# Reshaping a nanobody against an aminopeptidase

An arginine on a loop between two helices marks this site on the target, an aminopeptidase (the sequence may cover just one domain). Arginine offers a binder two kinds of chemistry: a positive tip for salt bridges and hydrogen bonds, and a hydrocarbon stem for other side chains to lie against.

Target sequence: MRKDKKQIIGEEISDESIKLFLGVEPADDTPPSLHKLIKAYRGLRIDDFERFLTFFREAGYDLDARDAKGNDFVALVADQRQAAPYIEALQAAKGA

Starting nanobody: EVQLVESGGGLVQPGGSLRLSCAASGFDIEDEFTYWVRQAPGKGLEWVSEIVPLSGTTKYADSVEGRFTISRDNAKNTLYLQMNSLRPEDTAVYYCAKNKDGPGYVDVDDLSRGQGTLVTVSS

Predicted complex (target, then binder):
Amino acid sequence: MRKDKKQIIGEEISDESIKLFLGVEPADDTPPSLHKLIKAYRGLRIDDFERFLTFFREAGYDLDARDAKGNDFVALVADQRQAAPYIEALQAAKGA
Amino acid sequence: EVQLVESGGGLVQPGGSLRLSCAASGFDIEDEFTYWVRQAPGKGLEWVSEIVPLSGTTKYADSVEGRFTISRDNAKNTLYLQMNSLRPEDTAVYYCAKNKDGPGYVDVDDLSRGQGTLVTVSS
Repeated sequence: MRKDKKQIIGEEISDESIKLFLGVEPADDTPPSLHKLIKAYRGLRIDDFERFLTFFREAGYDLDARDAKGNDFVALVADQRQAAPYIEALQAAKGA
Repeated sequence: EVQLVESGGGLVQPGGSLRLSCAASGFDIEDEFTYWVRQAPGKGLEWVSEIVPLSGTTKYADSVEGRFTISRDNAKNTLYLQMNSLRPEDTAVYYCAKNKDGPGYVDVDDLSRGQGTLVTVSS
């Protein structure tokens, strides 16, 4: 339908699809927890990312993981305009 | 550097089929939301389809559901749009696209897209 010049794109996905991101593994020496966070960031809308973080914590993964350069999740995504809600969600998950 | 290069457009009669391709570089298409959007002559951009990272769940605009199929080949880093039962109103420049600045809910005008490929559906 073409009634306006602006369309909002996004869709909730199932818990099963969200949990697939817990199973991704790095091909290099990136810590598994950081790898999972970055993949989930790239692959989930914010509402789904918040649900992912609940599963991530329940599985015992490390919200503070850093790569060999000392970069954590926040450092890796901070320059992206859409990252702010995801950074906020991560910080809230640490406080829970 | 992110690049998206569409191909496969052309002139086709109503009821015909075309398959569009989008060669992506600078990112892995499995890892990010990717979309097809289109712009008919004199109109704004219209969202057509998306494919969800990892799971590969697909979604379509009502106007194309049942006729178009989005897919990806992760090994070739290529996105596809199979268009069947084409109609004159499908005439547009078709673009593959991704989010510009991280994931999230975005409007169609905020997407990174290639140069586009023209599809003309006419007798």

Residues are numbered sequentially along each chain, without an antibody scheme. The target's arginine is Arg45, and the starting binder surrounds it with Phe33 and Tyr35 from its first binding loop (CDR1), Glu50 from CDR2 and Tyr105 from CDR3. Nearby, the target presents a hydrophobic patch of Leu20, Phe21 and Val24, and a helix bearing the positive Lys39 and Arg42.

Every structure and outcome here is a model's prediction, with no lab measurement behind it. Each trial makes its swaps on the best design so far, called the reference.

## Trial 1: D101G and P103G

Together, D101G and P103G are likely neutral for binding relative to the reference. In CDR3, Asp101 gives up a salt bridge to target Arg81, and Pro103 its packing against target Tyr41, Arg42 and Tyr86. The binder shifts, and its Gly102 and Gly103 make backbone hydrogen bonds to Tyr41, which may offset the losses. Neither swap is kept.

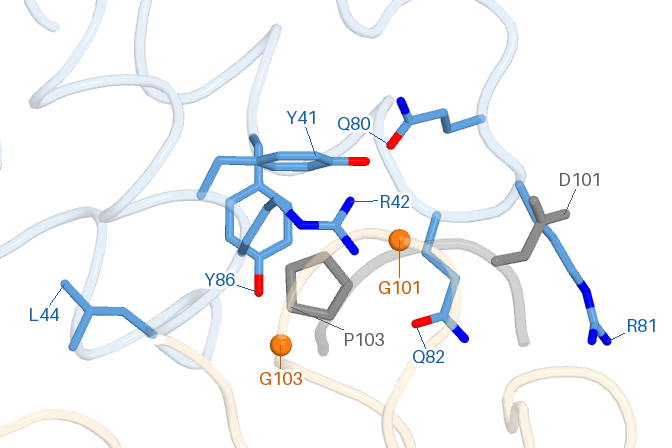
D101G and P103G, with old side chains gray and new ones orange, near target Tyr41, Arg42, Arg81 and Tyr86 in blue. Here and below, any dashes link polar atoms that lie close in one sampled model; some don't hold up in repeat predictions, and the text doesn't count them.

## Trial 2: D31G and P53S

With D31G and P53S in place, the binder is predicted to roughly match the reference, which stays. CDR1 loses Asp31's salt bridge to target Lys39. In CDR2, Ser53 touches target Gly43 as proline does and adds a hydrogen bond to its backbone. The effects may cancel, or both may be small.

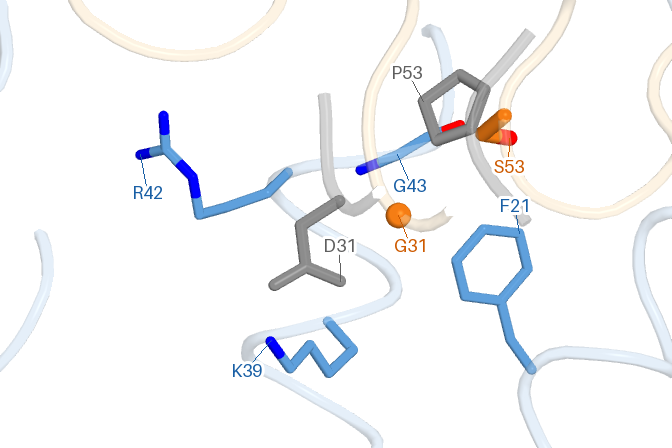
D31G and P53S beside target Lys39, Arg42 and Gly43.

## Trial 3: D107R

If the binder undergoes D107R, its complex is expected to form about as readily. Asp107 in CDR3 has no lasting target contact, and arginine only grazes target Lys6, Gln7 and Ile8. Although binder Val108 now meets target Ile9, position 107 seems too peripheral for its charge to matter. The reference is unchanged.

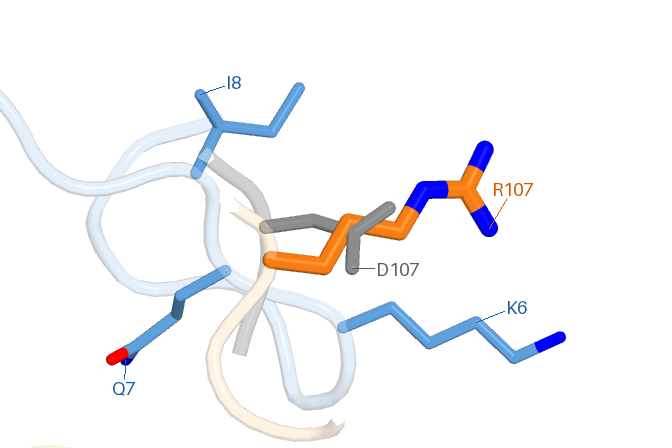
D107R near target Lys6, Gln7 and Ile8.

## Trial 4: F33D and Y35L

The pair F33D and Y35L is likely very detrimental to binding, and is dropped. In the reference, Phe33 covers target Gly43, Leu44 and Arg45, while Tyr35 hydrogen-bonds to that arginine. With both rings gone, the binder cannot be placed reliably. An extra negative charge apparently cannot replace this fit, though the blame cannot be divided between the swaps.

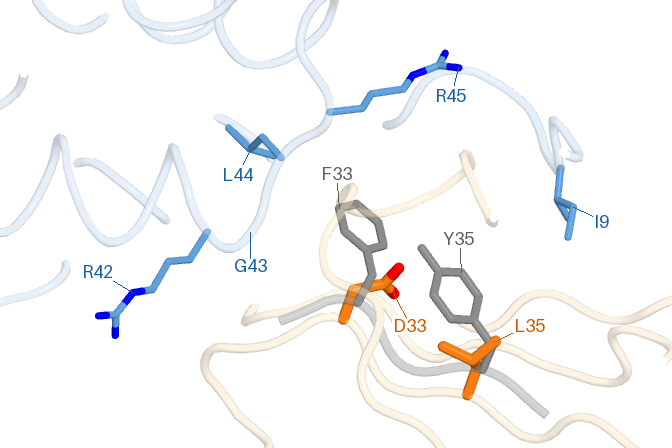
F33D and Y35L with target Gly43, Leu44 and Arg45.

## Trial 5: P53H

With P53H in place, the binder is predicted to underperform the reference. Pro53 lies against target Gly43, whose lack of a side chain allows a close approach. Histidine leaves the binding geometry uncertain, plausibly because its ring is too large for a space that accepts proline or serine. Proline stays.

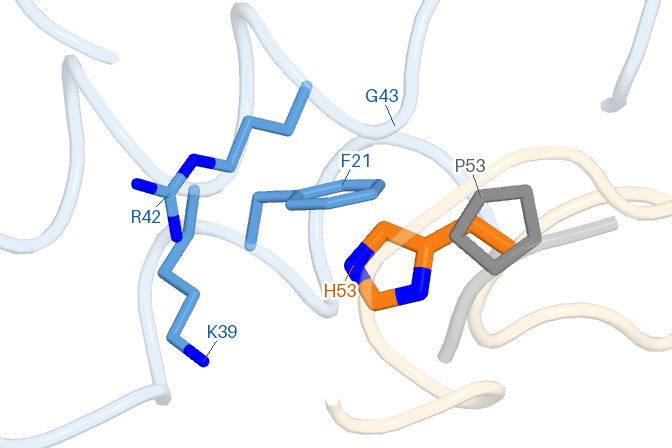
P53H near target Phe21 and Gly43.

## Trial 6: D31F

After D31F, the complex is expected to form more readily. Asp31's salt bridge to target Lys39 gives way to a ring that rests on both Lys39 and target Val24. Lysine, too, has a hydrocarbon stem, and covering it along with the valine probably pays more than an ion pair competing with water. This design becomes the reference.

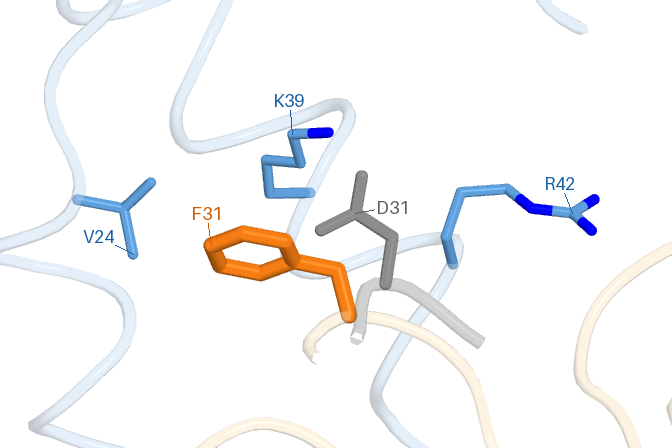
D31F beside target Val24 and Lys39.

## Trial 7: L54D

L54D is likely to be strongly detrimental to binding relative to the reference. Leu54 in CDR2 nestles against target Leu20 and Phe21, and with aspartate no dependable arrangement emerges. The two side chains are similar in size, so the probable cause is the cost of putting a charge against a hydrophobic surface. Leucine is retained.

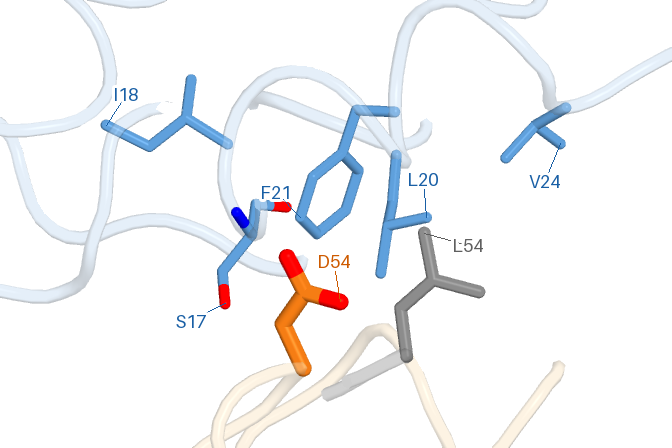
L54D with target Leu20, Phe21 and Val24.

## Trial 8: F33Y

With F33Y in place, the binder is predicted to outperform the reference, and replaces it. Tyr33 still lies on target Gly43 and Arg45 but leaves Leu44. Binder Pro53 gains contact with target Phe21, while binder Asp101 loses hydrogen bonds to the target backbone at Arg81 and Gln82. Tyrosine may suit these polar surroundings, but the contacts do not clearly explain the gain.

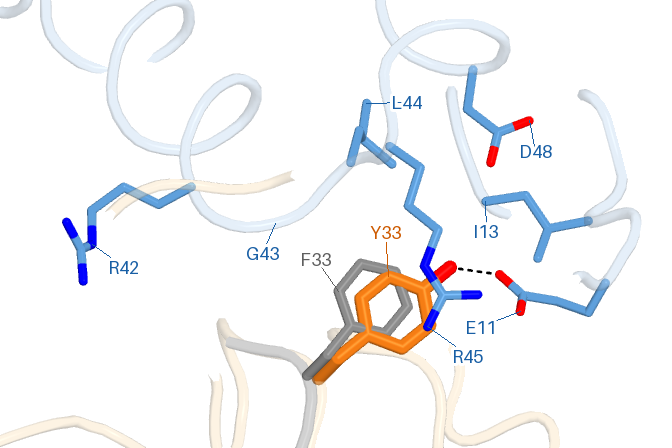
F33Y near target Gly43, Leu44 and Arg45.

## Trial 9: S55R

If the binder takes on S55R, its complex is expected to form less readily. Ser55 in CDR2 hydrogen-bonds to target Ser17, whereas arginine only brushes that residue and the binder moves. A short polar side chain seems to fit this gap better than a long charged one, so serine stays.

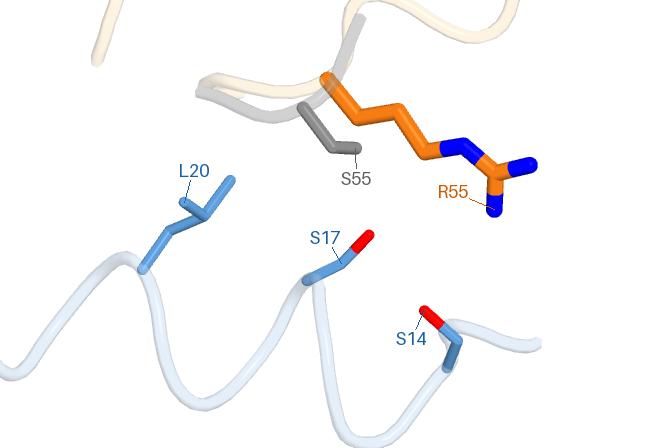
S55R beside target Ser14, Ser17 and Leu20.

## Trial 10: E50D and P53H

Combining E50D with P53H is likely very harmful to binding, and both are discarded. In the reference, Glu50 forms a salt bridge with target Arg45, and Pro53 touches target Phe21 and Gly43. The variant has no trustworthy placement. Since P53H alone costs less on an earlier reference, the shorter aspartate may add damage by falling short of the arginine.

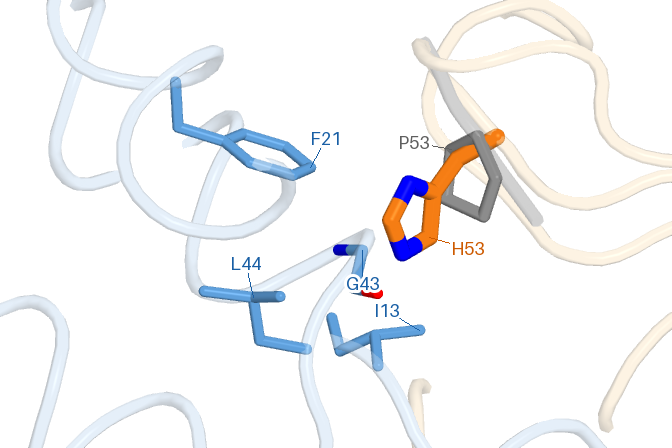
P53H with target Phe21, Gly43 and Leu44.

## Trial 11: Y33Q and P103V

Carrying Y33Q and P103V, the binder is predicted to fall behind the reference. Gln33 hardly reaches target Gly43 and Arg45, which the tyrosine covers, and binder Glu50 loses its salt bridge. Val103 trades proline's packing for contact with target Gln82 and a backbone hydrogen bond to target Tyr86. A looser hold on Arg45 is a plausible cause, but either swap could contribute. Neither is kept.

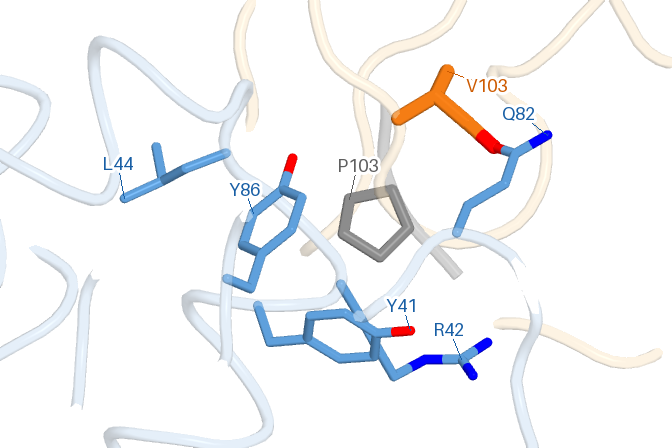
P103V near target Tyr41, Gln82 and Tyr86.

## Trial 12: D28E and E32Y

After D28E and E32Y, the complex is expected to form more readily. In CDR1, Asp28 has no steady partner, but the longer Glu28 reaches target Lys39 for a salt bridge. Tyr32 rests against target Arg42, replacing Glu32's salt bridge.

CDR3 adjusts as well: binder Asp101 now pairs with Arg42, and Pro103 leaves target Tyr41 and Tyr86. Giving both basic residues an aromatic neighbour and an acidic partner may explain the gain, though neither swap can be credited alone. Both enter the reference.

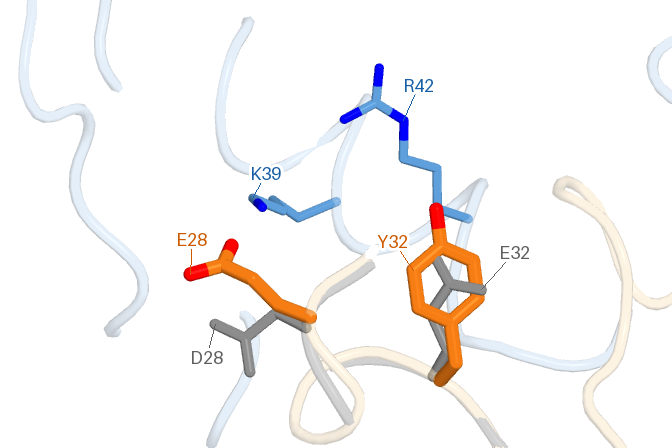
D28E and E32Y beside target Lys39 and Arg42.

## Trial 13: D101T

Relative to the new reference, D101T is likely detrimental to binding. Asp101 lies against target Tyr41 and Arg42, pairs with the latter's charge and hydrogen-bonds through its backbone to target Gln82. Threonine merely skims Gln82. The binder shifts, and its Trp47 and Val106 leave target Ile9, suggesting that the aspartate helps position the wider interface. It stays.

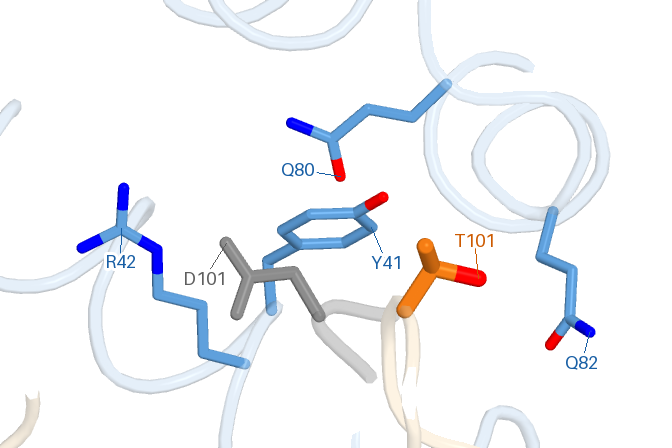
D101T with target Tyr41, Arg42 and Gln82.

## Trial 14: P53L and L54W

With P53L and L54W in place, the binder is predicted to fall far short of the reference. Pro53 and Leu54 together cover target Leu20, Phe21 and Gly43, and their larger replacements yield no convincing complex. Both new residues are hydrophobic, so excess bulk at one or both positions is the likelier problem. The pair is dropped.

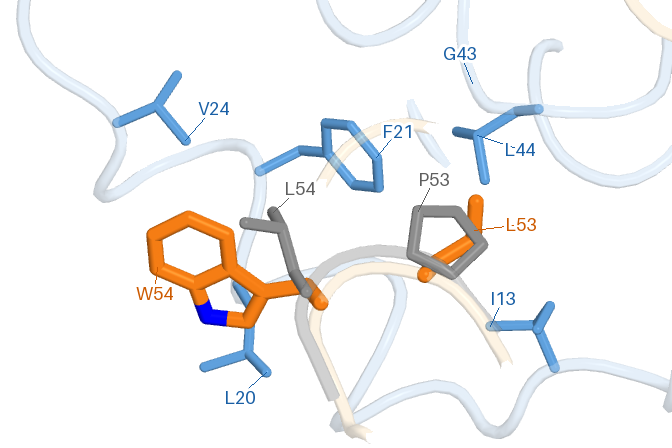
P53L and L54W near target Leu20, Phe21 and Gly43.

## Trial 15: Y33W and G102D

If the binder undergoes Y33W and G102D, its complex is expected to form much less readily. Trp33 keeps contact with target Arg45 and adds target Gly10 and Ile13, but binder Glu50 loses its salt bridge. Asp102 lacks glycine's backbone hydrogen bond to target Tyr41 and only grazes target Gln82. Either disruption could outweigh the added packing, and the reference stands.

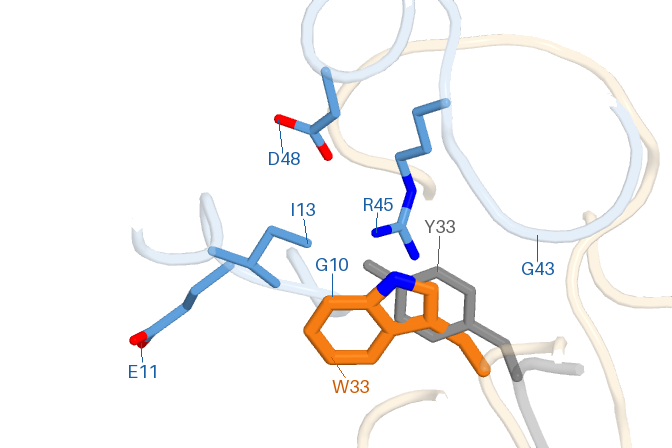
Y33W beside target Gly10, Ile13 and Arg45.

## Trial 16: G104F

G104F is likely unfavorable for binding compared with the reference. Gly104's backbone hydrogen bond to target Tyr86 is exchanged for a ring against target Arg45. Binder Pro103 regains target Tyr41 and Tyr86, but binder Asp101 loses its links to target Arg42 and Gln82. Making room for the ring seems to cost CDR3 more than it gains, so glycine stays.

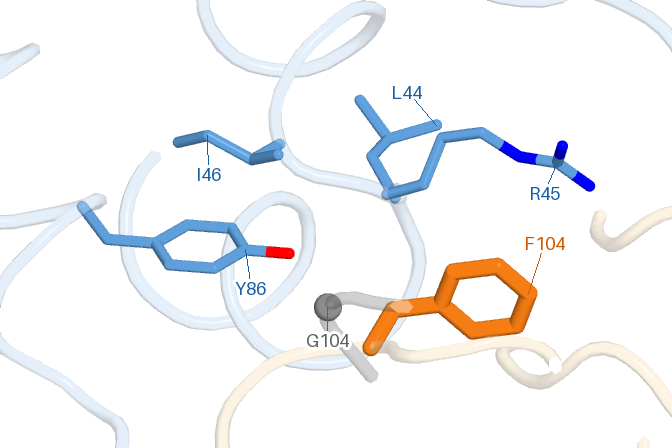
G104F with target Arg45 and Tyr86.

## Trial 17: D101G and P103G

With D101G and P103G applied to the current reference, the binder is predicted to underperform it, and neither is kept. Gly103 makes backbone hydrogen bonds to target Tyr41 and Tyr86, but proline's packing along target Arg42 to Arg45 disappears, as does Asp101's salt bridge to Arg42.

The same pair is neutral in trial 1, where these residues have different contacts. The value of a swap evidently depends on the design around it.

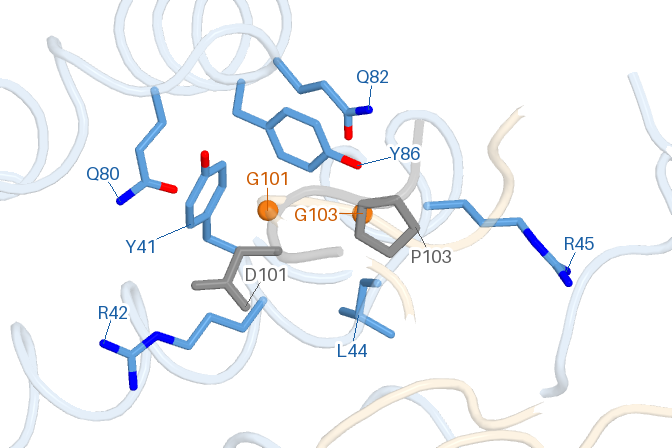
D101G and P103G near target Tyr41, Arg42, Arg45 and Tyr86.

## Trial 18: V106G

After V106G, the complex is expected to form far less readily. Val106 in CDR3 touches both Ile9 and Arg45 of the target, while glycine makes a backbone hydrogen bond to Ile9. Binder Tyr33, Tyr35 and Glu50 all release Arg45, with Tyr33 and Glu50 turning to the target backbone at Glu11 and Gly10. Valine appears to brace the whole arrangement around the arginine, and is retained.

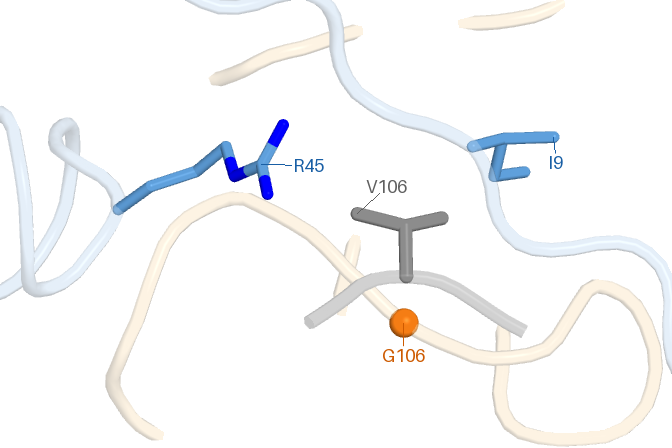
V106G beside target Ile9 and Arg45.

## The resulting design

The best design is the reference set in trial 12, carrying D28E, D31F, E32Y and F33Y, all in CDR1. It is predicted to bind far better than the start, with moderate confidence in the modelled interface.

Final nanobody: EVQLVESGGGLVQPGGSLRLSCAASGFEIEFYYTYWVRQAPGKGLEWVSEIVPLSGTTKYADSVEGRFTISRDNAKNTLYLQMNSLRPEDTAVYYCAKNKDGPGYVDVDDLSRGQGTLVTVSS

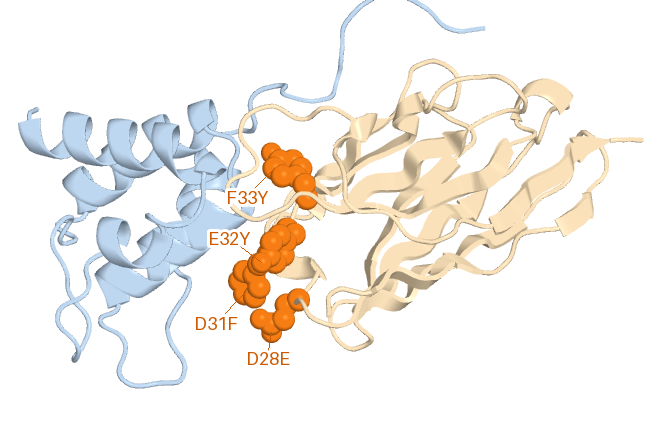
The whole final complex, with the target pale blue, the binder pale orange and the side chains that differ from the start as orange spheres.

## What this target wants from a binder

The predictions favor enclosing target Arg45 with binder Tyr33, Tyr35, Glu50 and Val106, which supply a ring, a hydrogen bond, a negative charge and hydrophobic support. Every variant that loses the Glu50 salt bridge fares worse, even when it gains other contacts.

At target Lys39 and Arg42, they favor aromatic packing alongside acidic partners: binder Phe31 and Glu28 for the lysine, Tyr32 and Asp101 for the arginine. The neighbouring CDR3 residues Gly102, Pro103 and Gly104 appear worth preserving for their backbone bonds and close fit.

In CDR2, they favor a compact residue at 53 against target Gly43, leucine at 54 on target Leu20 and Phe21, and a short hydrogen-bonding side chain at 55 facing target Ser17.

The changes predicted to weaken binding, and so to avoid, include putting a charge on the hydrophobic patch, adding bulk at binder positions 53 to 55 or 104, and removing the side chains that hold the two arginines.